A minibinder against a Malacalcyonacea fibroblast growth factor

The starting design is a helical minibinder of 64 residues, and its target is a fibroblast growth factor from Malacalcyonacea. All structures here are computed, and every change in binding reflects a model's assessment of the interface, not a measurement.

Target sequence: MAYSITYYYDPDDFEIKIEEVDTLSEKAEIQKNIRFSTISAQLLPDPDWCKSFMGKRSSRRRRLVCRNGYYLAVHPNGTVKGTRCKSDPYTTLEIISVGAGLVKMLGVEAELFVTIDDSGVVRATDVDSEECVFEEAVIENFFSIYRSCRYSSERWLVSLDTKGNALTSWLGNSPCLESRSHFLAQIVSSA

Starting binder: MKITLETLKNMTFEEMMKAFTEVKDKEGAREFIKKHGKEIGEIVHENSTPAEDLLMLKVVTKLL

Predicted complex (target, then binder):
């Protein structure tokens, strides 16, 4: 039996929210509850153990590959695109934790942050602002989605279409279009 | 397979999730997790994103 566990940070109350989803469950359940899960008090050991497990926060270098095979790339001109070229240096992102479940994604080569602006356009910027903060959530089959934190009411997700264009999707979109927002974070190997 | 620090170092995040969720010796796993929380967390950080860290925290704490 396979199942998915989804975890979300609720910014309103600083609780760790966990959503458990059957892998055979439709995305509708995930879409409606993506921000929230509950941890049982019985499952939370003493705070010192949890602090030790979580350790220091650090950034990590990853490539984000969409379910459709495109790697998310950040270019120096502020363009975010998909490429199938894994070795393209613009695909190396630094994923920076800025809170529980909250990240910024820095294109290492371009030195620009991924953002979704107030018009719903996916692009990259050198302005380190709230528009650069994404809620990162793990969904079915260990894909992750990246939801705009600043524009959370819009439910916007970073996505790559079948032609490699970066655009927004949203929670509750059709299954085909929503899968374009599903990414795997691959370790950037030095060897 | 027994869950040890050495076996965890050779696992992907998905493999670690399966190992902890499907462990048969829950008492042995609990003692391992209590004793090695920091080391397990370090291994998880090397192979995970921030959201995956938190998900693993939930899974591991269910065994405690």
């Amino acid at each position: 039996m396979a199942y998915s566990i989804t975890y979300y940070y609720d910014p309103d109350d600083f609780e760790i929210k966990i959503e458990e989803v059957d892998t055979l469950s439709e995305k509708a359940e995930i879409q409606k509850n993506i921000r929230f899960s509950t941890i049982s008090a019985q499952l939370l050991p003493d705070p010192d153990w949890c602090k030790s497990f979580m350790g220091k926060r650090s950034s990590r270098r990853r490539r984000l590959v969409c379910r459709n095979g495109y790697y998310l790339a950040v270019h120096p001109n502020g363009t975010v695109k998909g490429t199938r070229c894994k070795s393209d240096p613009y695909t190396t992102l630094e994923i920076i934790s800025v809170g529980a479940g909250l990240v910024k994604m820095l294109g290492v080569e371009a030195e620009l942050f991924v953002t979704i602006d107030d018009s719903g356009v996916v692009r990259a910027t050198d302005v380190d602002s709230e528009e650069c903060v994404f809620e990162e959530a793990v969904i079915e089959n260990f894909f992750s989605i990246y939801r705009s934190c600043r524009y959370s009411s819009e439910r916007w997700l970073v996505s790559l279409d079948t032609k490699g264009n970066a655009l927004t999707s949203w929670l509750g979109n059709s299954p085909c279009l929503e899968s374009r927002s599903h990414f795997l974070a691959q370790i950037v190997s030095s060897a | 397979m027994k869950i040890t620090l050495e076996t965890l170092k050779n696992m992907t995040f998905e493999e670690m999730m399966k190992a902890f969720t499907e462990v048969k010796d829950k008492e042995g796993a609990r003692e391992f997790i209590k004793k090695h929380g920091k080391e397990i967390g370090e291994i998880v950080h090397e192979n995970s994103t921030p959201a995956e860290d938190l998900l693993m925290l939930k899974v591991v704490t269910k065994l405690l």

The binder's fifth helix lies across the target: Pro50 nestles among target Arg60, Ile95, Ser97 and Val103, Leu55 rests on target Ile5, Tyr7 and Val138, and Leu57 covers target Trp49, Phe53 and Met54. In the preceding loop, the backbone of binder Ser48 hydrogen-bonds to target Arg60 and Arg62, while the binder's second helix leans on target Phe142. Each mutant carries swaps in the binder alone and is compared with the template, the best design up to that point.

1. What happens when p.Gly37Tyr, p.His45Asn and p.Leu55Arg come together? Gly37 grazes target Trp49, Ser52 and Phe53, His45 brushes target Lys56, Arg60 and Arg62, and Leu55 sits on target Ile5, Tyr7 and Val138. Result: Predicted affinity is far lower, and the template stays. The model cannot place the mutant with confidence. Putting a charged arginine on a largely nonpolar patch is a plausible cause, but the three swaps cannot be separated.

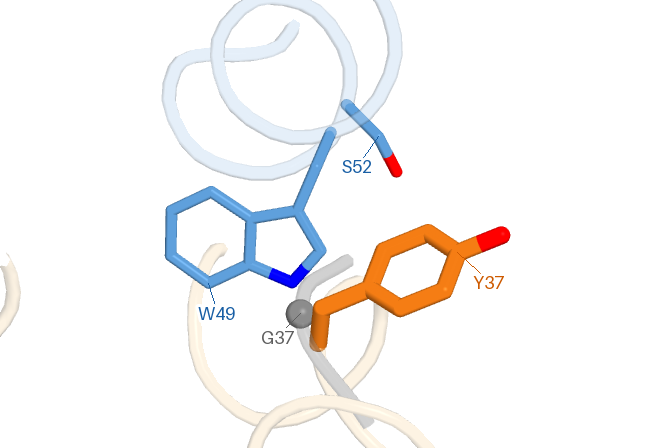
The p.Gly37Tyr swap, overlaid on the template's pose near target Trp49 and Ser52, with the old side chain gray, the new one orange and target residues blue, as in all close-ups. Throughout, dashed lines are the polar contacts of just the one model drawn; the text follows the consensus of the predictions, so the two can differ.

2. How does p.Leu55Tyr fare alone? It puts an aromatic ring where leucine meets target Ile5, Tyr7 and Val138. Result: The swap is predicted to impair binding severely and is dropped. No reliable pose emerges. Tyrosine is longer and flatter than leucine and ends in a polar hydroxyl, so this patch probably demands a particular shape as well as a hydrophobic surface.

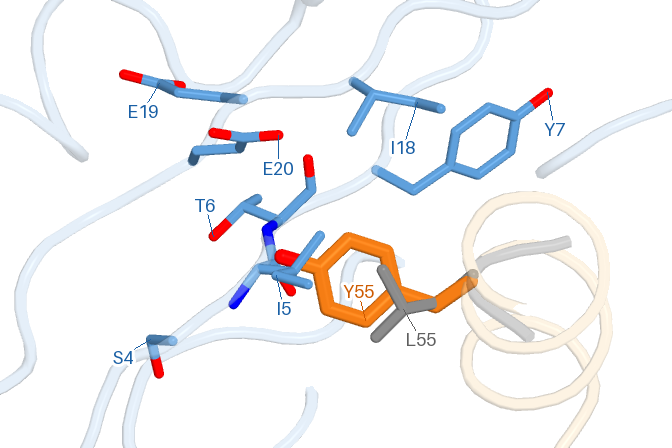
The p.Leu55Tyr swap, overlaid on the template's pose beside target Ile5, Tyr7, Ile18 and Glu20.

3. What does p.Ser48Glu do? It places an acid in the loop, at the residue whose backbone bonds to target Arg60 and Arg62. Result: Predicted affinity is much lower, so serine stays. There is no trustworthy pose to inspect. An acid beside arginines looks attractive, but the original bonds come from the main chain, and a small serine may help the loop hold the shape they require.

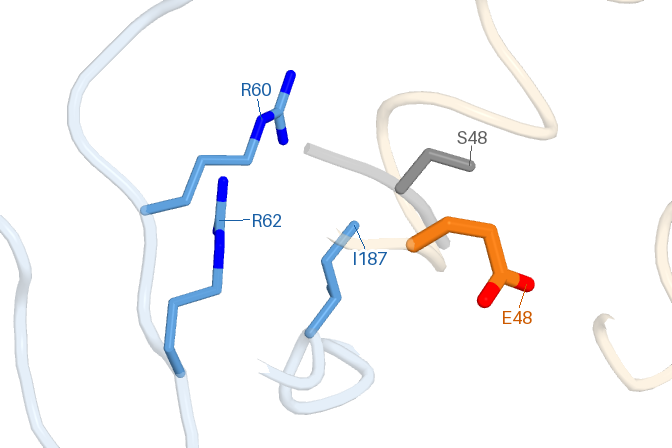
The p.Ser48Glu swap with target Arg60, Arg62 and Ile187.

4. What follows from p.Glu14Val, p.Ser48Gly and p.Leu57His? Glu14 lies against target Phe142, Ser48 bonds to target Arg60 and Arg62, and Leu57 covers target Trp49, Phe53 and Met54. Result: The trio is predicted to impair binding greatly, leaving the template unchanged. Its placement is uncertain. Glycine may loosen the loop, and polar histidine may suit the hydrophobic patch poorly, though neither is tested alone.

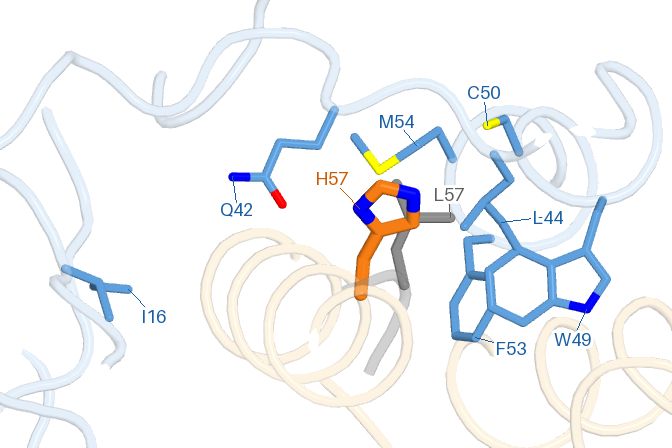
The p.Leu57His swap among target residues including Trp49, Phe53 and Met54.

5. Consider p.Glu14Ala, p.Ile40His and p.Leu55Val: how does the interface respond? Glu14 touches target Phe142, Ile40 touches target Phe53, and Leu55 contacts target Ile5, Tyr7 and Val138. Result: The mutant is set aside, with far lower predicted affinity and no dependable pose. Valine keeps leucine's nonpolar character but has less reach, which would fit a shape requirement at position 55. The other swaps could equally be responsible.

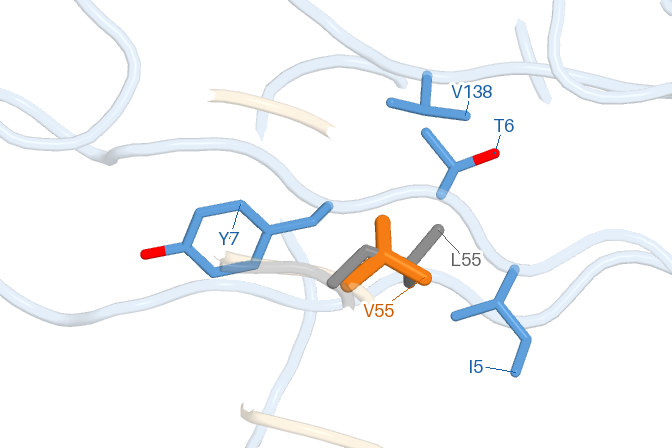
The p.Leu55Val swap, overlaid on the template's pose next to target Ile5, Tyr7 and Val138.

6. What is the effect of three larger side chains, from p.His45Trp, p.Pro50Arg and p.Leu54Tyr? His45 skims target Lys56, Arg60 and Arg62, Pro50 fits among target Arg60, Ile95, Ser97 and Val103, and Leu54 rests on target Ala100. Result: Predicted affinity is again much lower, and none of the swaps is kept. The model settles on no convincing arrangement. Arginine at 50 might crowd the pocket and repel target Arg60, but that is only one candidate explanation.

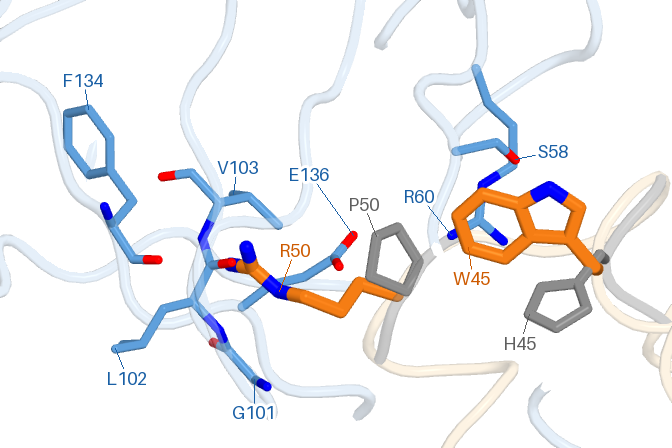
The p.Pro50Arg and p.His45Trp swaps, overlaid on the template's pose near target Ser58, Arg60, Val103 and Glu136.

7. What does p.Gly41Ser change? Gly41, in the binder's fourth helix, makes only glancing contact with target Phe53. Result: This small addition is predicted to impair binding sharply, and glycine remains. The mutant has no reliable pose, and the faint original contact does not explain the loss. Perhaps the helix needs the absence of a side chain here to pack closely.

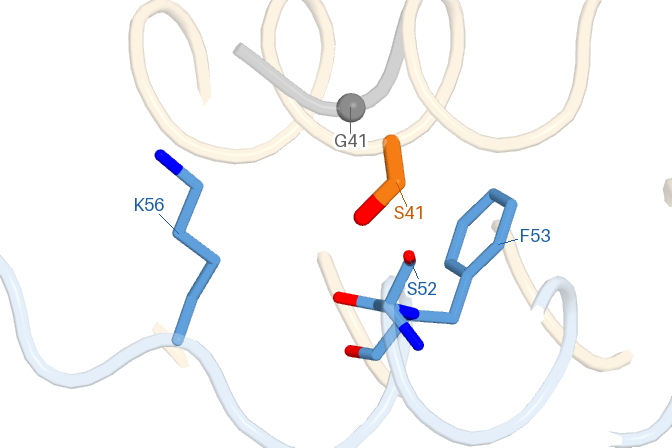
The p.Gly41Ser swap beside target Ser52, Phe53 and Lys56.

8. How does p.His45Phe perform by itself? Histidine only brushes target Lys56, Arg60 and Arg62. Result: Predicted affinity is higher, and this mutant becomes the template. Phe45 lies against target Arg57 and Arg60, and its backbone hydrogen-bonds to target Arg62. A phenyl ring can pack along an arginine's aliphatic stem or face its positive charge, which likely helps here. The earlier tryptophan came with other swaps, so it does not show whether a larger ring would serve.

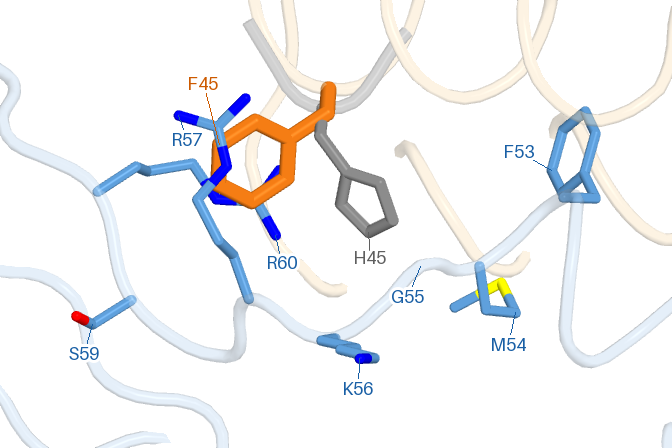
The p.His45Phe swap with target residues including Phe53, Lys56, Arg57 and Arg60.

9. What comes of p.Glu14Pro, p.Met17Phe and p.Gly37Pro? Glu14 and Met17 both contact target Phe142, while Gly37 hardly reaches target Trp49 and Phe53. Result: The combination is predicted to improve binding, and all three swaps join the template. Pro14 and Phe17 keep the contact with target Phe142, and Pro37 now rests on target Trp49, Ser52 and Phe53. Proline's compact ring pairs well with aromatic faces and can be tolerated near the start of a helix. That may contribute, although the credit belongs to the set.

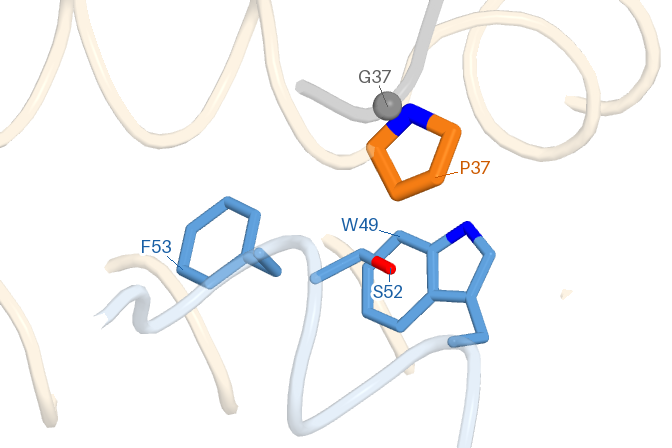
The p.Gly37Pro swap with target Trp49, Ser52 and Phe53.

10. How do p.Ile33Lys, p.Glu42Pro and p.Glu46Gln play out? Ile33 lies on target Trp49 and bonds to it through the backbone. Glu42 grazes target Arg57, while Glu46 forms a salt bridge with that arginine and a backbone bond to target Arg62. Result: Predicted affinity is far lower, so the template stands. The binder shifts. Lys33 still touches target Trp49 but loses the hydrogen bond, Pro42 meets target Ser52, and Gln46 keeps only its backbone bond. Binder Leu57 picks up target Leu44, but Pro37 loses its hold on the target helix. A mid-helix proline and the removal of acids near target Arg57 could both contribute.

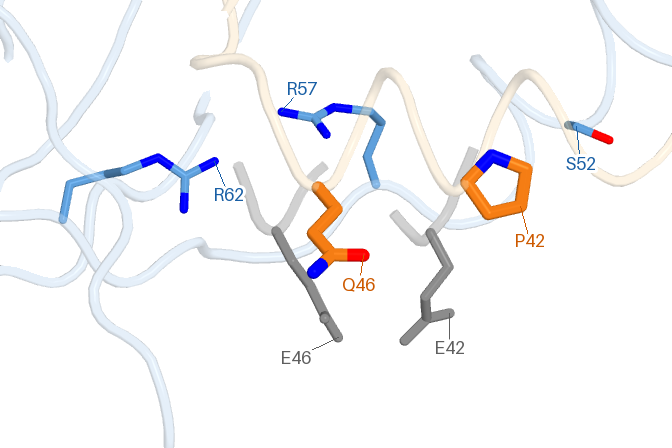
The p.Glu46Gln and p.Glu42Pro swaps with target Ser52, Arg57 and Arg62.

11. What about the consecutive swaps p.Glu52Gln, p.Asp53Glu and p.Leu54Gln? Glu52 lightly touches target Val138 and Phe142, Asp53 forms a salt bridge with target Arg60, and Leu54 contacts target Ala100. Result: Predicted affinity is higher, giving a new template. Gln52 packs against target Val138 and hydrogen-bonds to the backbone of target Phe142. Glu53 preserves the salt bridge and also reaches target Met54, which Gln54 merely grazes. Elsewhere, binder Phe17 gains target Tyr7 and Ile18 and binder Lys18 gains target Phe142, while binder Met56 leaves target Phe53. The amide's hydrogen-bond donor and the longer acid may together seat the helix better.

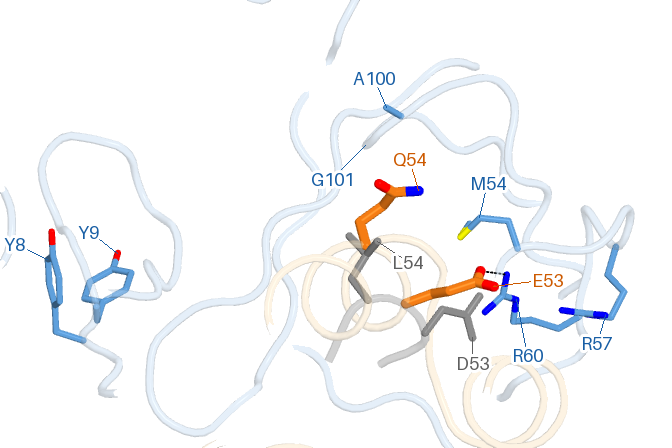
The p.Leu54Gln and p.Asp53Glu swaps near target Met54, Arg57, Arg60 and Ala100.

12. Where do p.Phe17Tyr, p.Lys58Val and p.Thr61Trp lead? Phe17 contacts target Tyr7, Ile18 and Phe142, Lys58 lies on target Ile18, and Thr61 on target Pro45. Result: These swaps are predicted to impair binding and are not retained. Trp61 adds target Leu43 and Val58 moves to target Tyr7, but Tyr17 holds only target Phe142. Binder Lys18 loses target Phe142, and binder Leu55 loses target Ile18 and Val138. The added contact at the edge apparently fails to offset looser packing on the target's strands.

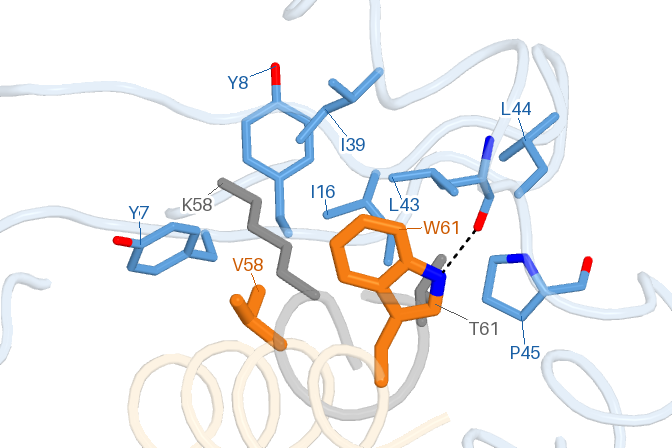
The p.Thr61Trp and p.Lys58Val swaps near target Tyr7, Ile16, Leu43 and Pro45.

13. What do p.Lys26Arg, p.Ser48Lys and p.Leu64Met bring? Lys26 skims target Tyr3 and Ser4, Ser48 bonds to target Arg60 and Arg62, and Leu64 rests on target Pro45 and Trp49. Result: With much lower predicted affinity, the mutant does not replace the template. Arg26 packs on target Tyr3 and Ile5 and bonds to the backbone of Tyr3, but Lys48 keeps only target Arg62, and Met64 only target Trp49. Binder Phe45 trades target Arg60 and Arg62 for Phe53, and binder Ile33 loses its hydrogen bond. Since glutamate, glycine and lysine at 48 all appear in poorer mutants, loop geometry may matter more than charge.

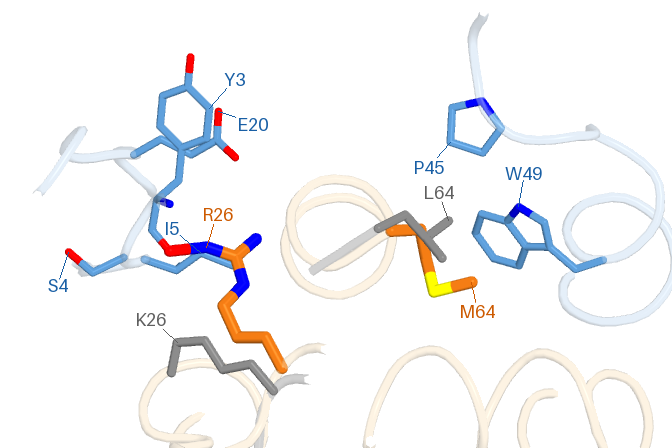
The p.Lys26Arg and p.Leu64Met swaps with target Tyr3, Ile5, Pro45 and Trp49.

14. How does the binder take p.Lys26Gln, p.Pro50Leu and p.Lys58Arg? Lys26 grazes target Tyr3 and Ser4, Pro50 sits among target Arg60, Ile95, Ser97 and Val103, and Lys58 touches target Ile18. Result: Together they are predicted to impair binding greatly, and the template holds. Gln26 has no lasting contact, and Arg58 moves to target Tyr9. Leu50 touches target Ser97, Gly101 and Val103 and makes a backbone bond to target Glu136, but misses Arg60 and Ile95. Binder Phe17 also lets go of target Tyr7 and Ile18. Proline may be needed to start the helix and fit the pocket, though neither replacement at 50 is tested alone.

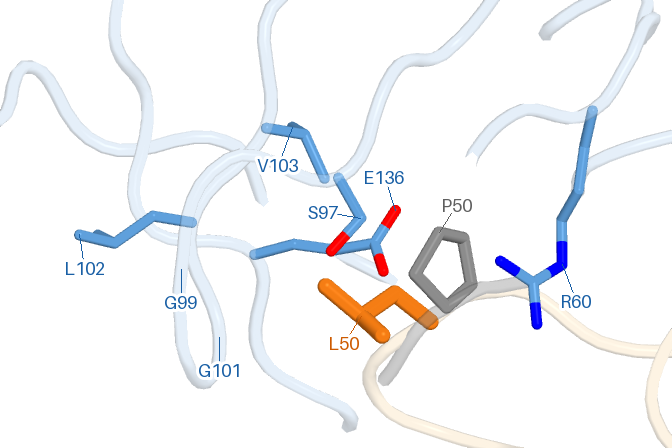
The p.Pro50Leu swap among target Arg60, Ser97, Gly101, Val103 and Glu136.

15. What is the effect of p.Phe13Asn, p.Thr21Leu and p.Phe45Arg? Phe13 lies on target Phe142, Thr21 on target Ile5 and Tyr7, and Phe45 on target Arg57 and Arg60, with a backbone bond to Arg62. Result: Predicted affinity is far lower, and the swaps are discarded. Leu21 keeps the same partners, but Asn13 scarcely reaches target Phe142. Arg45 leaves the arginines and bonds to the backbone of target Phe53 and Met54. Binder Thr49 and Gln52 lose their bonds to target Arg60 and Phe142, respectively. Removing two aromatic rings and adding positive charge near a basic patch probably account for the decline.

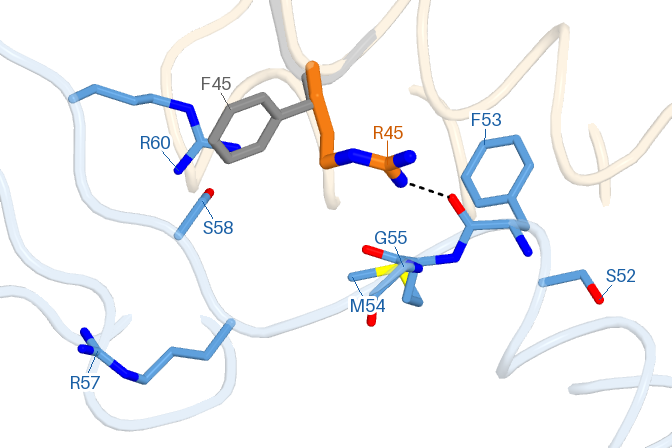
The p.Phe45Arg swap with target Phe53, Met54, Arg57 and Arg60.

The best design overall is mutant 11, which carries p.Glu14Pro, p.Met17Phe, p.Gly37Pro, p.His45Phe, p.Glu52Gln, p.Asp53Glu and p.Leu54Gln. Its predicted affinity is far higher than that of the starting design, and its interface is modelled with confidence.

Final binder: MKITLETLKNMTFPEMFKAFTEVKDKEGAREFIKKHPKEIGEIVFENSTPAQEQLMLKVVTKLL

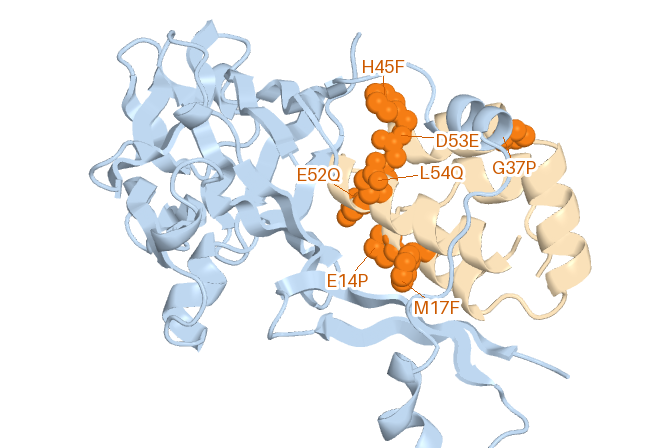
The whole final complex, with the target pale blue, the binder pale orange and the side chains that differ from the start as orange spheres.

What does this target want from a binder? Along the basic strip of target Arg57, Arg60 and Arg62, the predictions favor phenylalanine at binder position 45, an acid at 53, and an intact loop with Ser48 and Thr49 leading into Pro50. On the target helix bearing Trp49 and Phe53, they favor nonpolar cover from binder Pro37, Ile40 and Leu57, with glycine kept at 41. Across target Tyr7, Ile18, Val138 and Phe142, the preferred arrangement has leucine at binder position 55, phenylalanines at 13 and 17, and a hydrogen-bonding glutamine at 52.

The evidence is most direct at binder positions 41, 45, 48 and 55, where single swaps are tested, while the other preferences rest on contacts and combined swaps. The predictions argue against reshaping Leu55 or Ser48, placing positive charge beside the target's arginines, putting proline in the middle of a helix, and trading central contacts for new ones at the rim.